# Fitting a minibinder to a strand edge and helix of RlmH

An exposed strand edge needs backbone hydrogen bonds, a greasy patch needs covering, and the charges around it need water or a partner. This site on RlmH, an rRNA methyltransferase from Acidobacteriaceae, asks all three of a 94-residue minibinder. Every structure and binding outcome here is computed, not measured.

Target: MNRQAGRTPAYAILLDSRGKEYSSEEFAGQIGRLRDEGTQRLVLAVGPADGWSPEARQRADLLLSLGRMTLPHQLARVVLAEQVYRAFTILAGHPYHSGH

Starting binder: QNSIEMEIEVGINRYRITEQYVSDSGIPVSRITIEMRPNRNASPRSRRRRLLRIRIRRRRSSSSSSSSEEETMDLIYRLMKLLSDLLLRLLENQ

Folding the sequences together gives this model.
């Protein structure tokens, strides 16, 4: 894909069943921390049905799990999108997440 | 390719969130890219948390995509629109 990436490297998170699990608050905290540390580009990827290669896992900055249950690829996309949206409501302090 | 883009402004930060389905080196994956750009000259008032603007658009490629992928993209788009509308309504009630 990127034969010549720009000068903005991405922090890479791969969805992986063996990855780290977070609460929604902890996930939002990770995004906020990356923002405060100067990260300009964050990529979260949902892999193919057969999973990530060992090389991909080794190059990721973080392996993320959405839990111990198995989700099909398309549903994992939907869940990840919702959790990303939720993380931004937490960072903004809005009542969607009810963090009050 | 096909993507959903969402732009959010929260306090002094701007975010561009893109969800897309890609075939990277022949491996189909989906990807959410979050571009985070702080406004380093933001005033103290701008630091108040505000979802001042949420803009969601769906981009379509001229290349083919499966009907299953089209359905998935439609579901994600509708979910994001629903969540955005809900959030805006909550902000109006404050």
């Amino acid at each position: 894909m990127n034969r010549q990436a720009g000068r903005t490297p991405a922090y890479a998170i791969l969805l992986d069943s063996r990855g780290k699990e977070y609460s929604s608050e902890e996930f939002a905290g990770q995004i906020g921390r990356l923002r405060d540390e100067g990260t300009q580009r964050l990529v979260l990827a949902v892999g193919p049905a057969d999973g990530w290669s060992p090389e991909a896992r080794q190059r990721a900055d973080l392996l993320l799990s959405l839990g111990r249950m198995t989700l099909p690829h398309q549903l994992a996309r939907v869940v990840l999108a919702e959790q990303v949206y939720r993380a931004f409501t937490i960072l903004a302090g809005h009542p969607y997440h009810s963090g009050h | 390719q096909n993507s959903i883009e969402m732009e959010i402004e929260v306090g002094i930060n701007r975010y561009r969130i893109t969800e897309q389905y890609v075939s990277d080196s022949g491996i189909p994956v989906s990807r959410i890219t979050i571009e985070m750009r702080p406004n380093r000259n933001a005033s103290p008032r701008s630091r108040r948390r505000r979802l001042l603007r949420i803009r969601i658009r769906r981009r379509r490629s001229s290349s083919s995509s499966s009907s299953s992928e089209e359905e998935t993209m439609d579901l994600i788009y509708r979910l994001m629109k629903l969540l955005s509308d809900l959030l805006l309504r909550l902000l109006e009630n404050q």

The binder's third strand pairs with target L42, L44 and V46, while its second helix lies along the target helix bearing R77 and Y85. Each variant is compared with the template, the best design so far.

## Q20D + S30M + L86F + L90M

Binder S30 pairs with target V46 and touches R77, which binder Q20 grazes. Binder L86 rests on target Y96, and binder L90 brushes P95 and Y96. How should this variant bind?

Likely about as well as the template, which stays. M30 adds packing on target V46 and M90 on P95, but D20 and F86 make no lasting contact, and binder E19 loses its salt bridge to R77. Gains and losses may cancel.

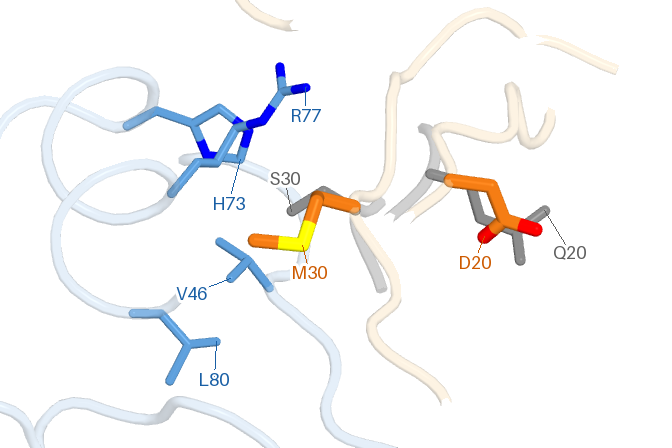
S30M and Q20D near target V46, H73, R77 and L80, with old side chains gray, new ones orange and target residues blue. Each close-up shows one of several predicted models, with close polar atoms joined by dashes; the text goes by what most predictions agree on, which may be fewer bonds.

## S30K

Binder S30, on the pairing strand, lies against target R77. Is lysine harmful or helpful?

Harmful, the prediction says. The backbone pairing survives, but K30 brings positive charge close to target R77, suggesting repulsion.

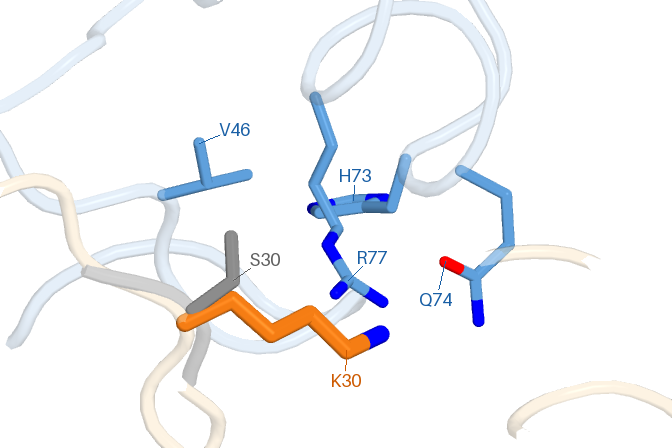
S30K beside target V46, H73, Q74 and R77.

## N13L

Binder N13, on the second strand, leans on target R35. Is binding lower or higher with leucine?

Lower, as modelled. Leucine still touches R35, and small shifts elsewhere don't explain the loss.

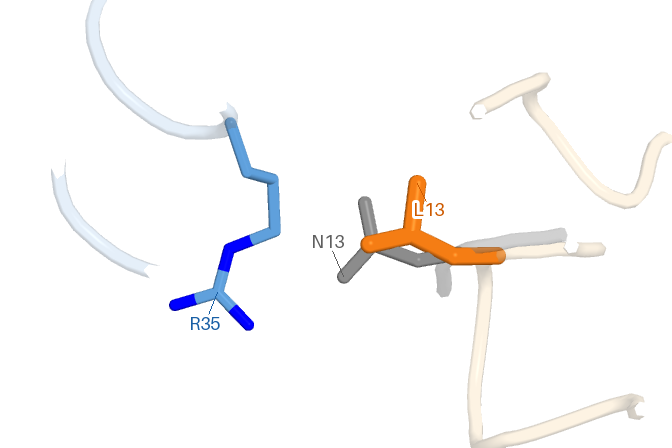
N13L beside target R35.

## I34L

Binder I34 pairs with target L42 and nestles against L42, L44 and F88. Does leucine make a stronger or weaker candidate?

Weaker, by prediction. The backbone bond remains, but contact with target L44 goes. Leucine branches farther from the backbone and probably fits this patch less well.

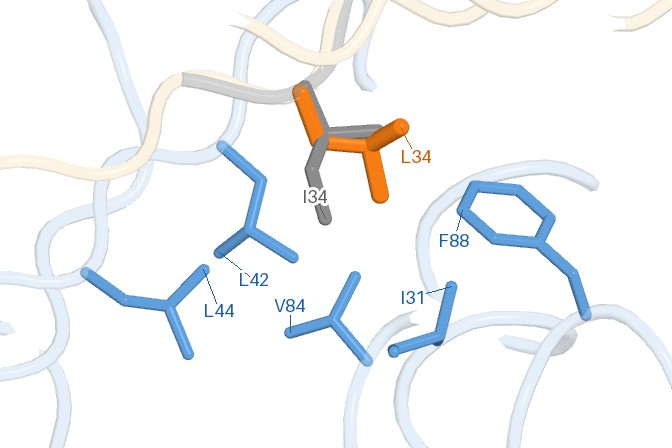
I34L among target I31, L42, L44, V84 and F88.

## S30A + E69D + L90R

Binder S30 touches target R77, binder E69 forms a salt bridge with it, and binder L90 skims P95 and Y96. True or false: this variant binds less well?

False; predicted binding improves, and it becomes the template. A30 adds packing on target V46, D69 keeps the bridge, and R90 meets target P95. Snugger packing may help, though no single edit can be credited.

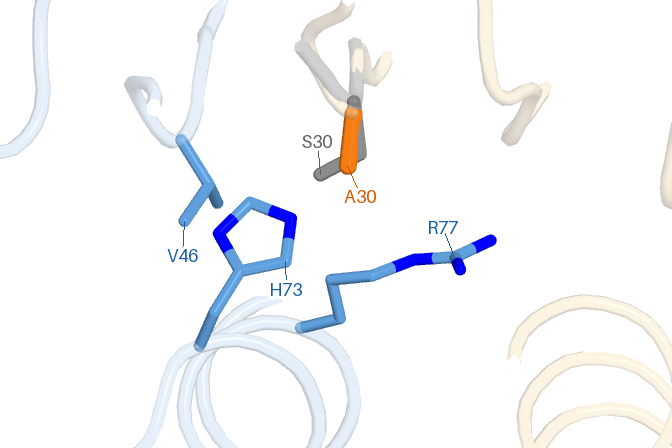
S30A beside target V46, H73 and R77.

## I8E + E35K + M73Q + I76M

Binder I8 covers target F88, and binder I76 covers R77 and V78. Binder E35 grazes target Q40 and R41, as binder M73 does R77. What should happen to binding?

It is likely much impaired, and no reliable bound arrangement emerges. A charge against the ring of target F88 is one plausible cause among the four edits.

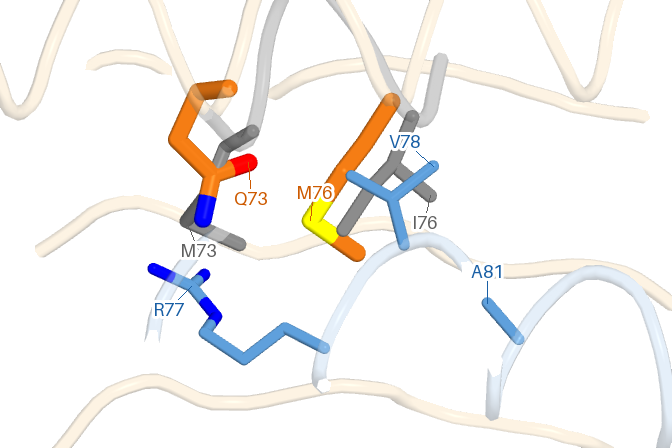
I76M and M73Q with target R77, V78 and A81.

## L83K

Binder L83, on the second helix, lies against target Y85 and Y96, with a backbone hydrogen bond to Y85. Does lysine hurt or help?

It is predicted to help, and joins the template. K83 still touches both tyrosines, adding a salt bridge to target E82 and a hydrogen bond to Y96. These apparently outweigh the like charge of nearby target R86.

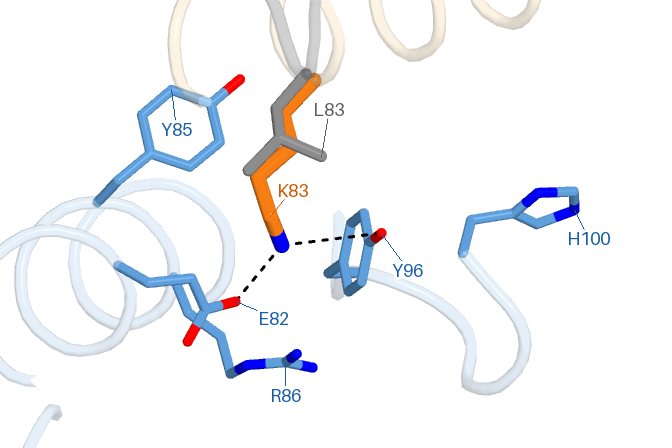
L83K among target E82, Y85, R86 and Y96.

## L91I

Binder L91, near the helix end, rests on target H94. Does isoleucine lower or raise binding?

Neither; the prediction is essentially unchanged, and the template keeps leucine. I91 also meets H94, so branching seems to matter little here.

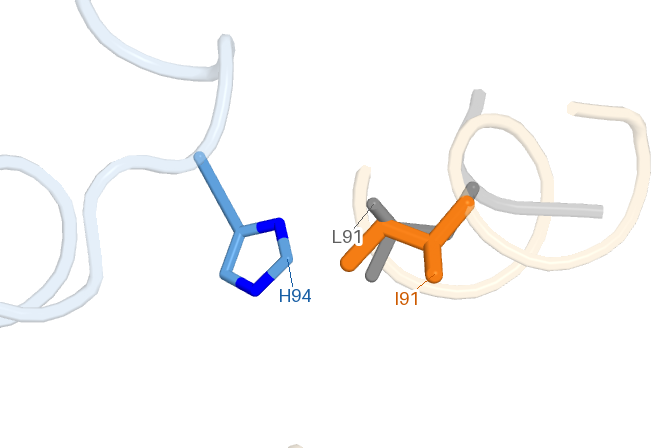
L91I beside target H94.

## Y15W + I32R

Binder Y15 hydrogen-bonds to target R35 and touches F88. Binder I32, on the pairing strand, sits among target L44, L80 and A81. Is the variant a stronger or weaker candidate?

Far weaker, as computed, with no dependable placement on the target. Arginine in a nonpolar pocket is the likelier problem, though the bulkier tryptophan may contribute.

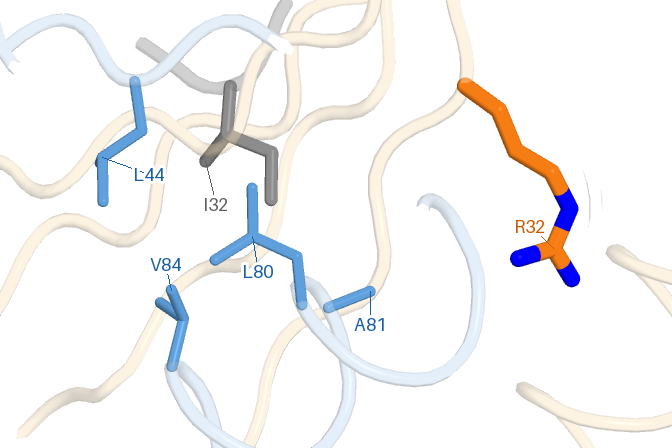
I32R, laid onto the earlier design's pose, among target L44, L80, A81 and V84.

## M6V + V10A + M73L + S84D

Binder V10 touches target A92, while binder M6 and M73 graze Y85 and R77 respectively. Binder S84 makes a backbone hydrogen bond to target Y85. True or false: binding suffers?

True, and the predicted loss is large. V6 loses contact and A10 nearly does, while L73 meets target R77 and D84 bonds to H94. Binder T72 lets go of target Q74 and R77, hinting that the helix sits differently.

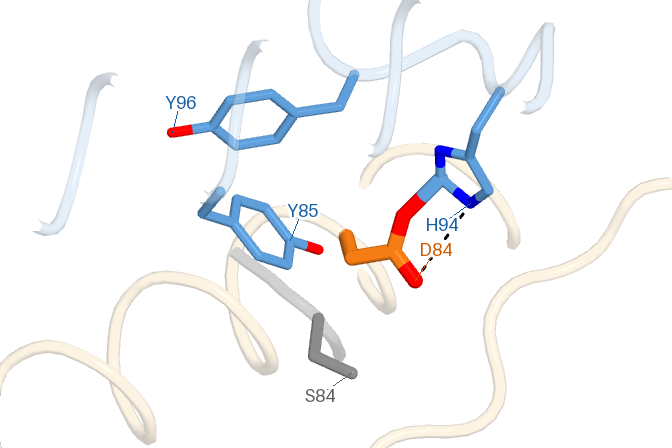
S84D near target Y85, H94 and Y96.

## I17L + D69H + I76Y

Binder I17 touches target F88, binder D69 bridges to R77, and binder I76 spans R77, V78 and A81. How should this variant compare?

Its binding is expected to be far poorer. L17 only skims the target, H69 trades the salt bridge for contact with target Q74, and Y76 keeps only V78. Lost charge pairing and looser packing probably both count.

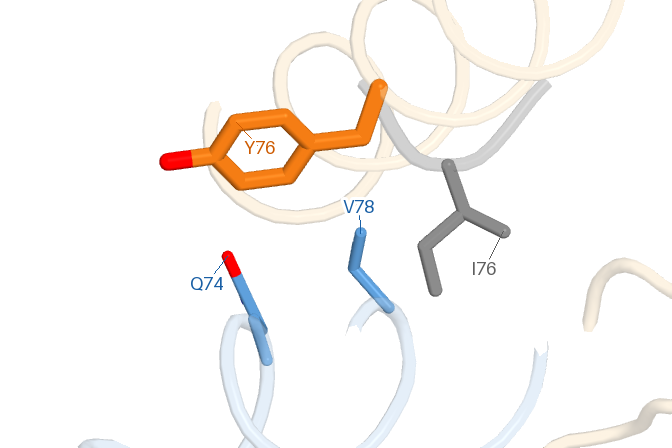
I76Y near target Q74 and V78, with the old binder laid onto the new pose.

## K83F

Binder K83 bridges to target E82 and hydrogen-bonds to Y96. Is phenylalanine harmful or helpful?

Harmful, in the model. The ring touches target E82, Y85 and Y96 but makes neither polar bond, supporting the idea that lysine's charged tip matters.

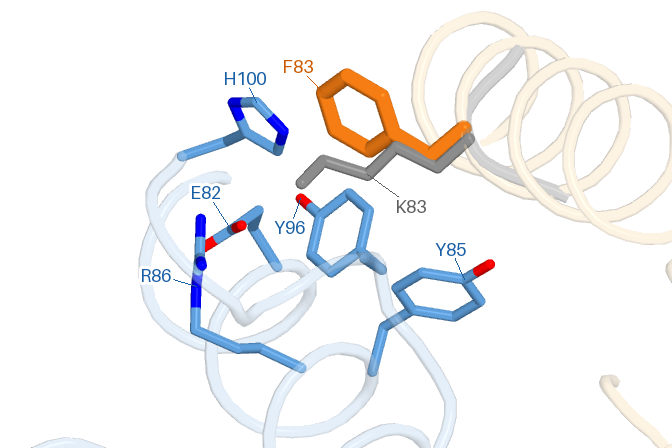
K83F among target E82, Y85, R86 and Y96.

## I34V + K83W + R90Y

Binder I34 contacts target L42, L44 and F88, binder K83 pairs with E82, and binder R90 now touches H97. Does binding fall or rise?

Predicted binding falls sharply. Y90 reaches target P95, Y96 and H100, but V34 loses L44 and W83 loses the salt bridge. Both losses echo the single edits at these positions, so both may contribute.

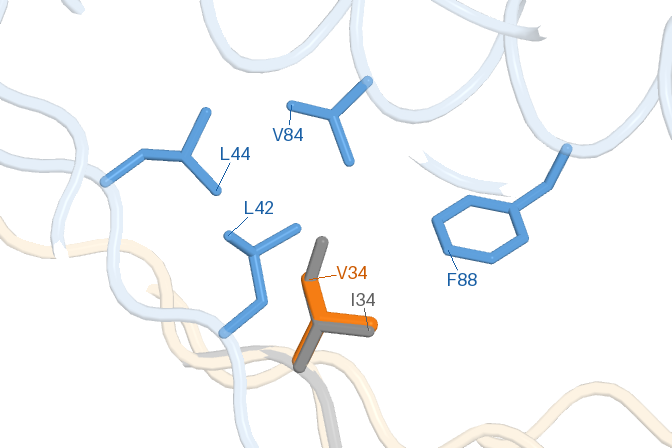
I34V among target L42, L44, V84 and F88.

## V10S + M80L

Binder V10, on the first strand, touches target A92, and binder M80, on the helix, lies across E82 and Y85. Is this a stronger or weaker candidate?

Stronger, the model suggests, and both edits enter the template. S10 only brushes target A92, L80 keeps target Y85, and binder M6 settles onto that ring too. Packing around Y85 may improve, but the edits' effects can't be separated.

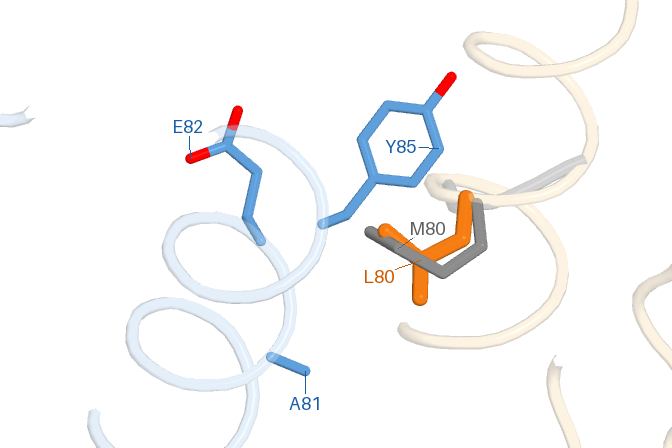
M80L beside target A81, E82 and Y85.

## N13H + S68E

Binder N13 now scarcely reaches target R35, and binder S68 grazes Q74. True or false: these edits weaken binding?

False; modelled binding is about equal, and the template stands. H13 rests on target R35 and E68 on Q74, so fuller contact need not bring a gain.

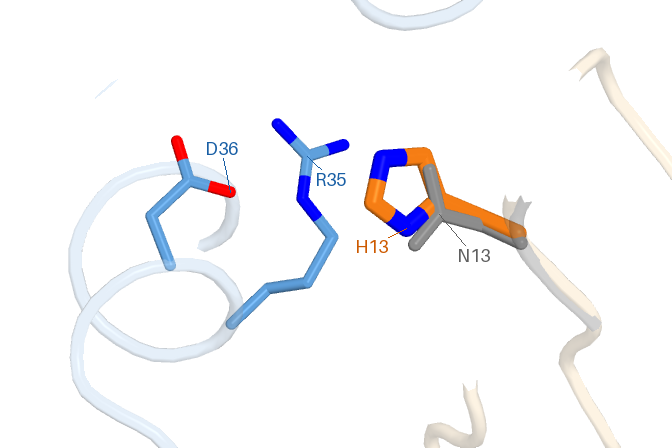
N13H beside target R35 and D36.

## S10T + I12E + N13H + Y21I

Binder S10 and N13 lightly touch target A92 and R35 respectively. Binder I12, in a loop, has no regular partner, and binder Y21 lies on target H73 and R77. What is the expected effect?

Binding likely improves, and all four edits are kept. T10 meets target A92, H13 meets R35, I21 keeps R77, and E12 stays free. Binder S68 and D69 gain hydrogen bonds to target Q74, perhaps because the smaller residue at binder position 21 lets the helix settle.

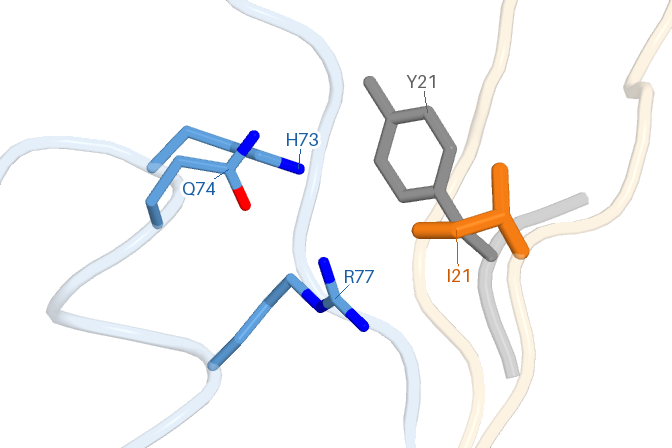
Y21I beside target H73, Q74 and R77.

## What this target wants

The best design carries V10T + I12E + N13H + Y21I + S30A + E69D + M80L + L83K + L90R and is predicted to bind far better than the start, with a confidently modelled interface.

Final binder: QNSIEMEIETGEHRYRITEQIVSDSGIPVARITIEMRPNRNASPRSRRRRLLRIRIRRRRSSSSSSSSDEETMDLIYRLLKLKSDLLLRRLENQ

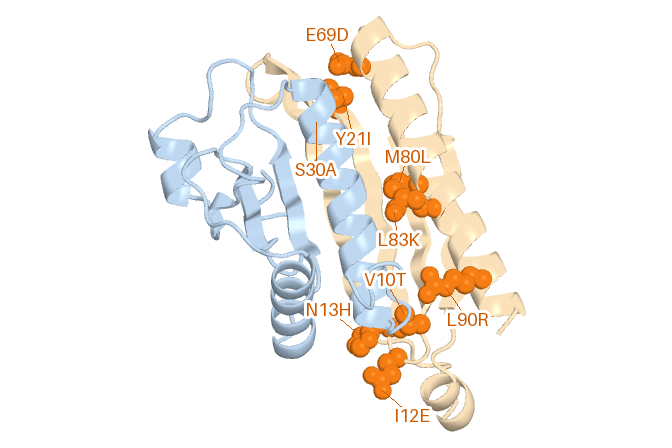
The final complex, with the target pale blue, the binder pale orange and side chains changed from the start as orange spheres.

The predictions favor a paired strand with a close-fitting nonpolar face: binder I32 and I34 against target L44, and an uncharged residue such as alanine at binder position 30. Binder I8, Y15 and I17 cover target F88, while binder I76 and L80 line the target helix.

They also favor complementary charges around that core, with acids at binder positions 19 and 69 facing target R77, and lysine at 83 facing target E82.

Single edits argue against lysine at binder position 30, leucine at 13 or 34, and phenylalanine at 83. Combined edits warn, less conclusively, against charges at 8 or 32, tyrosine at 76 and losing the acid at 69.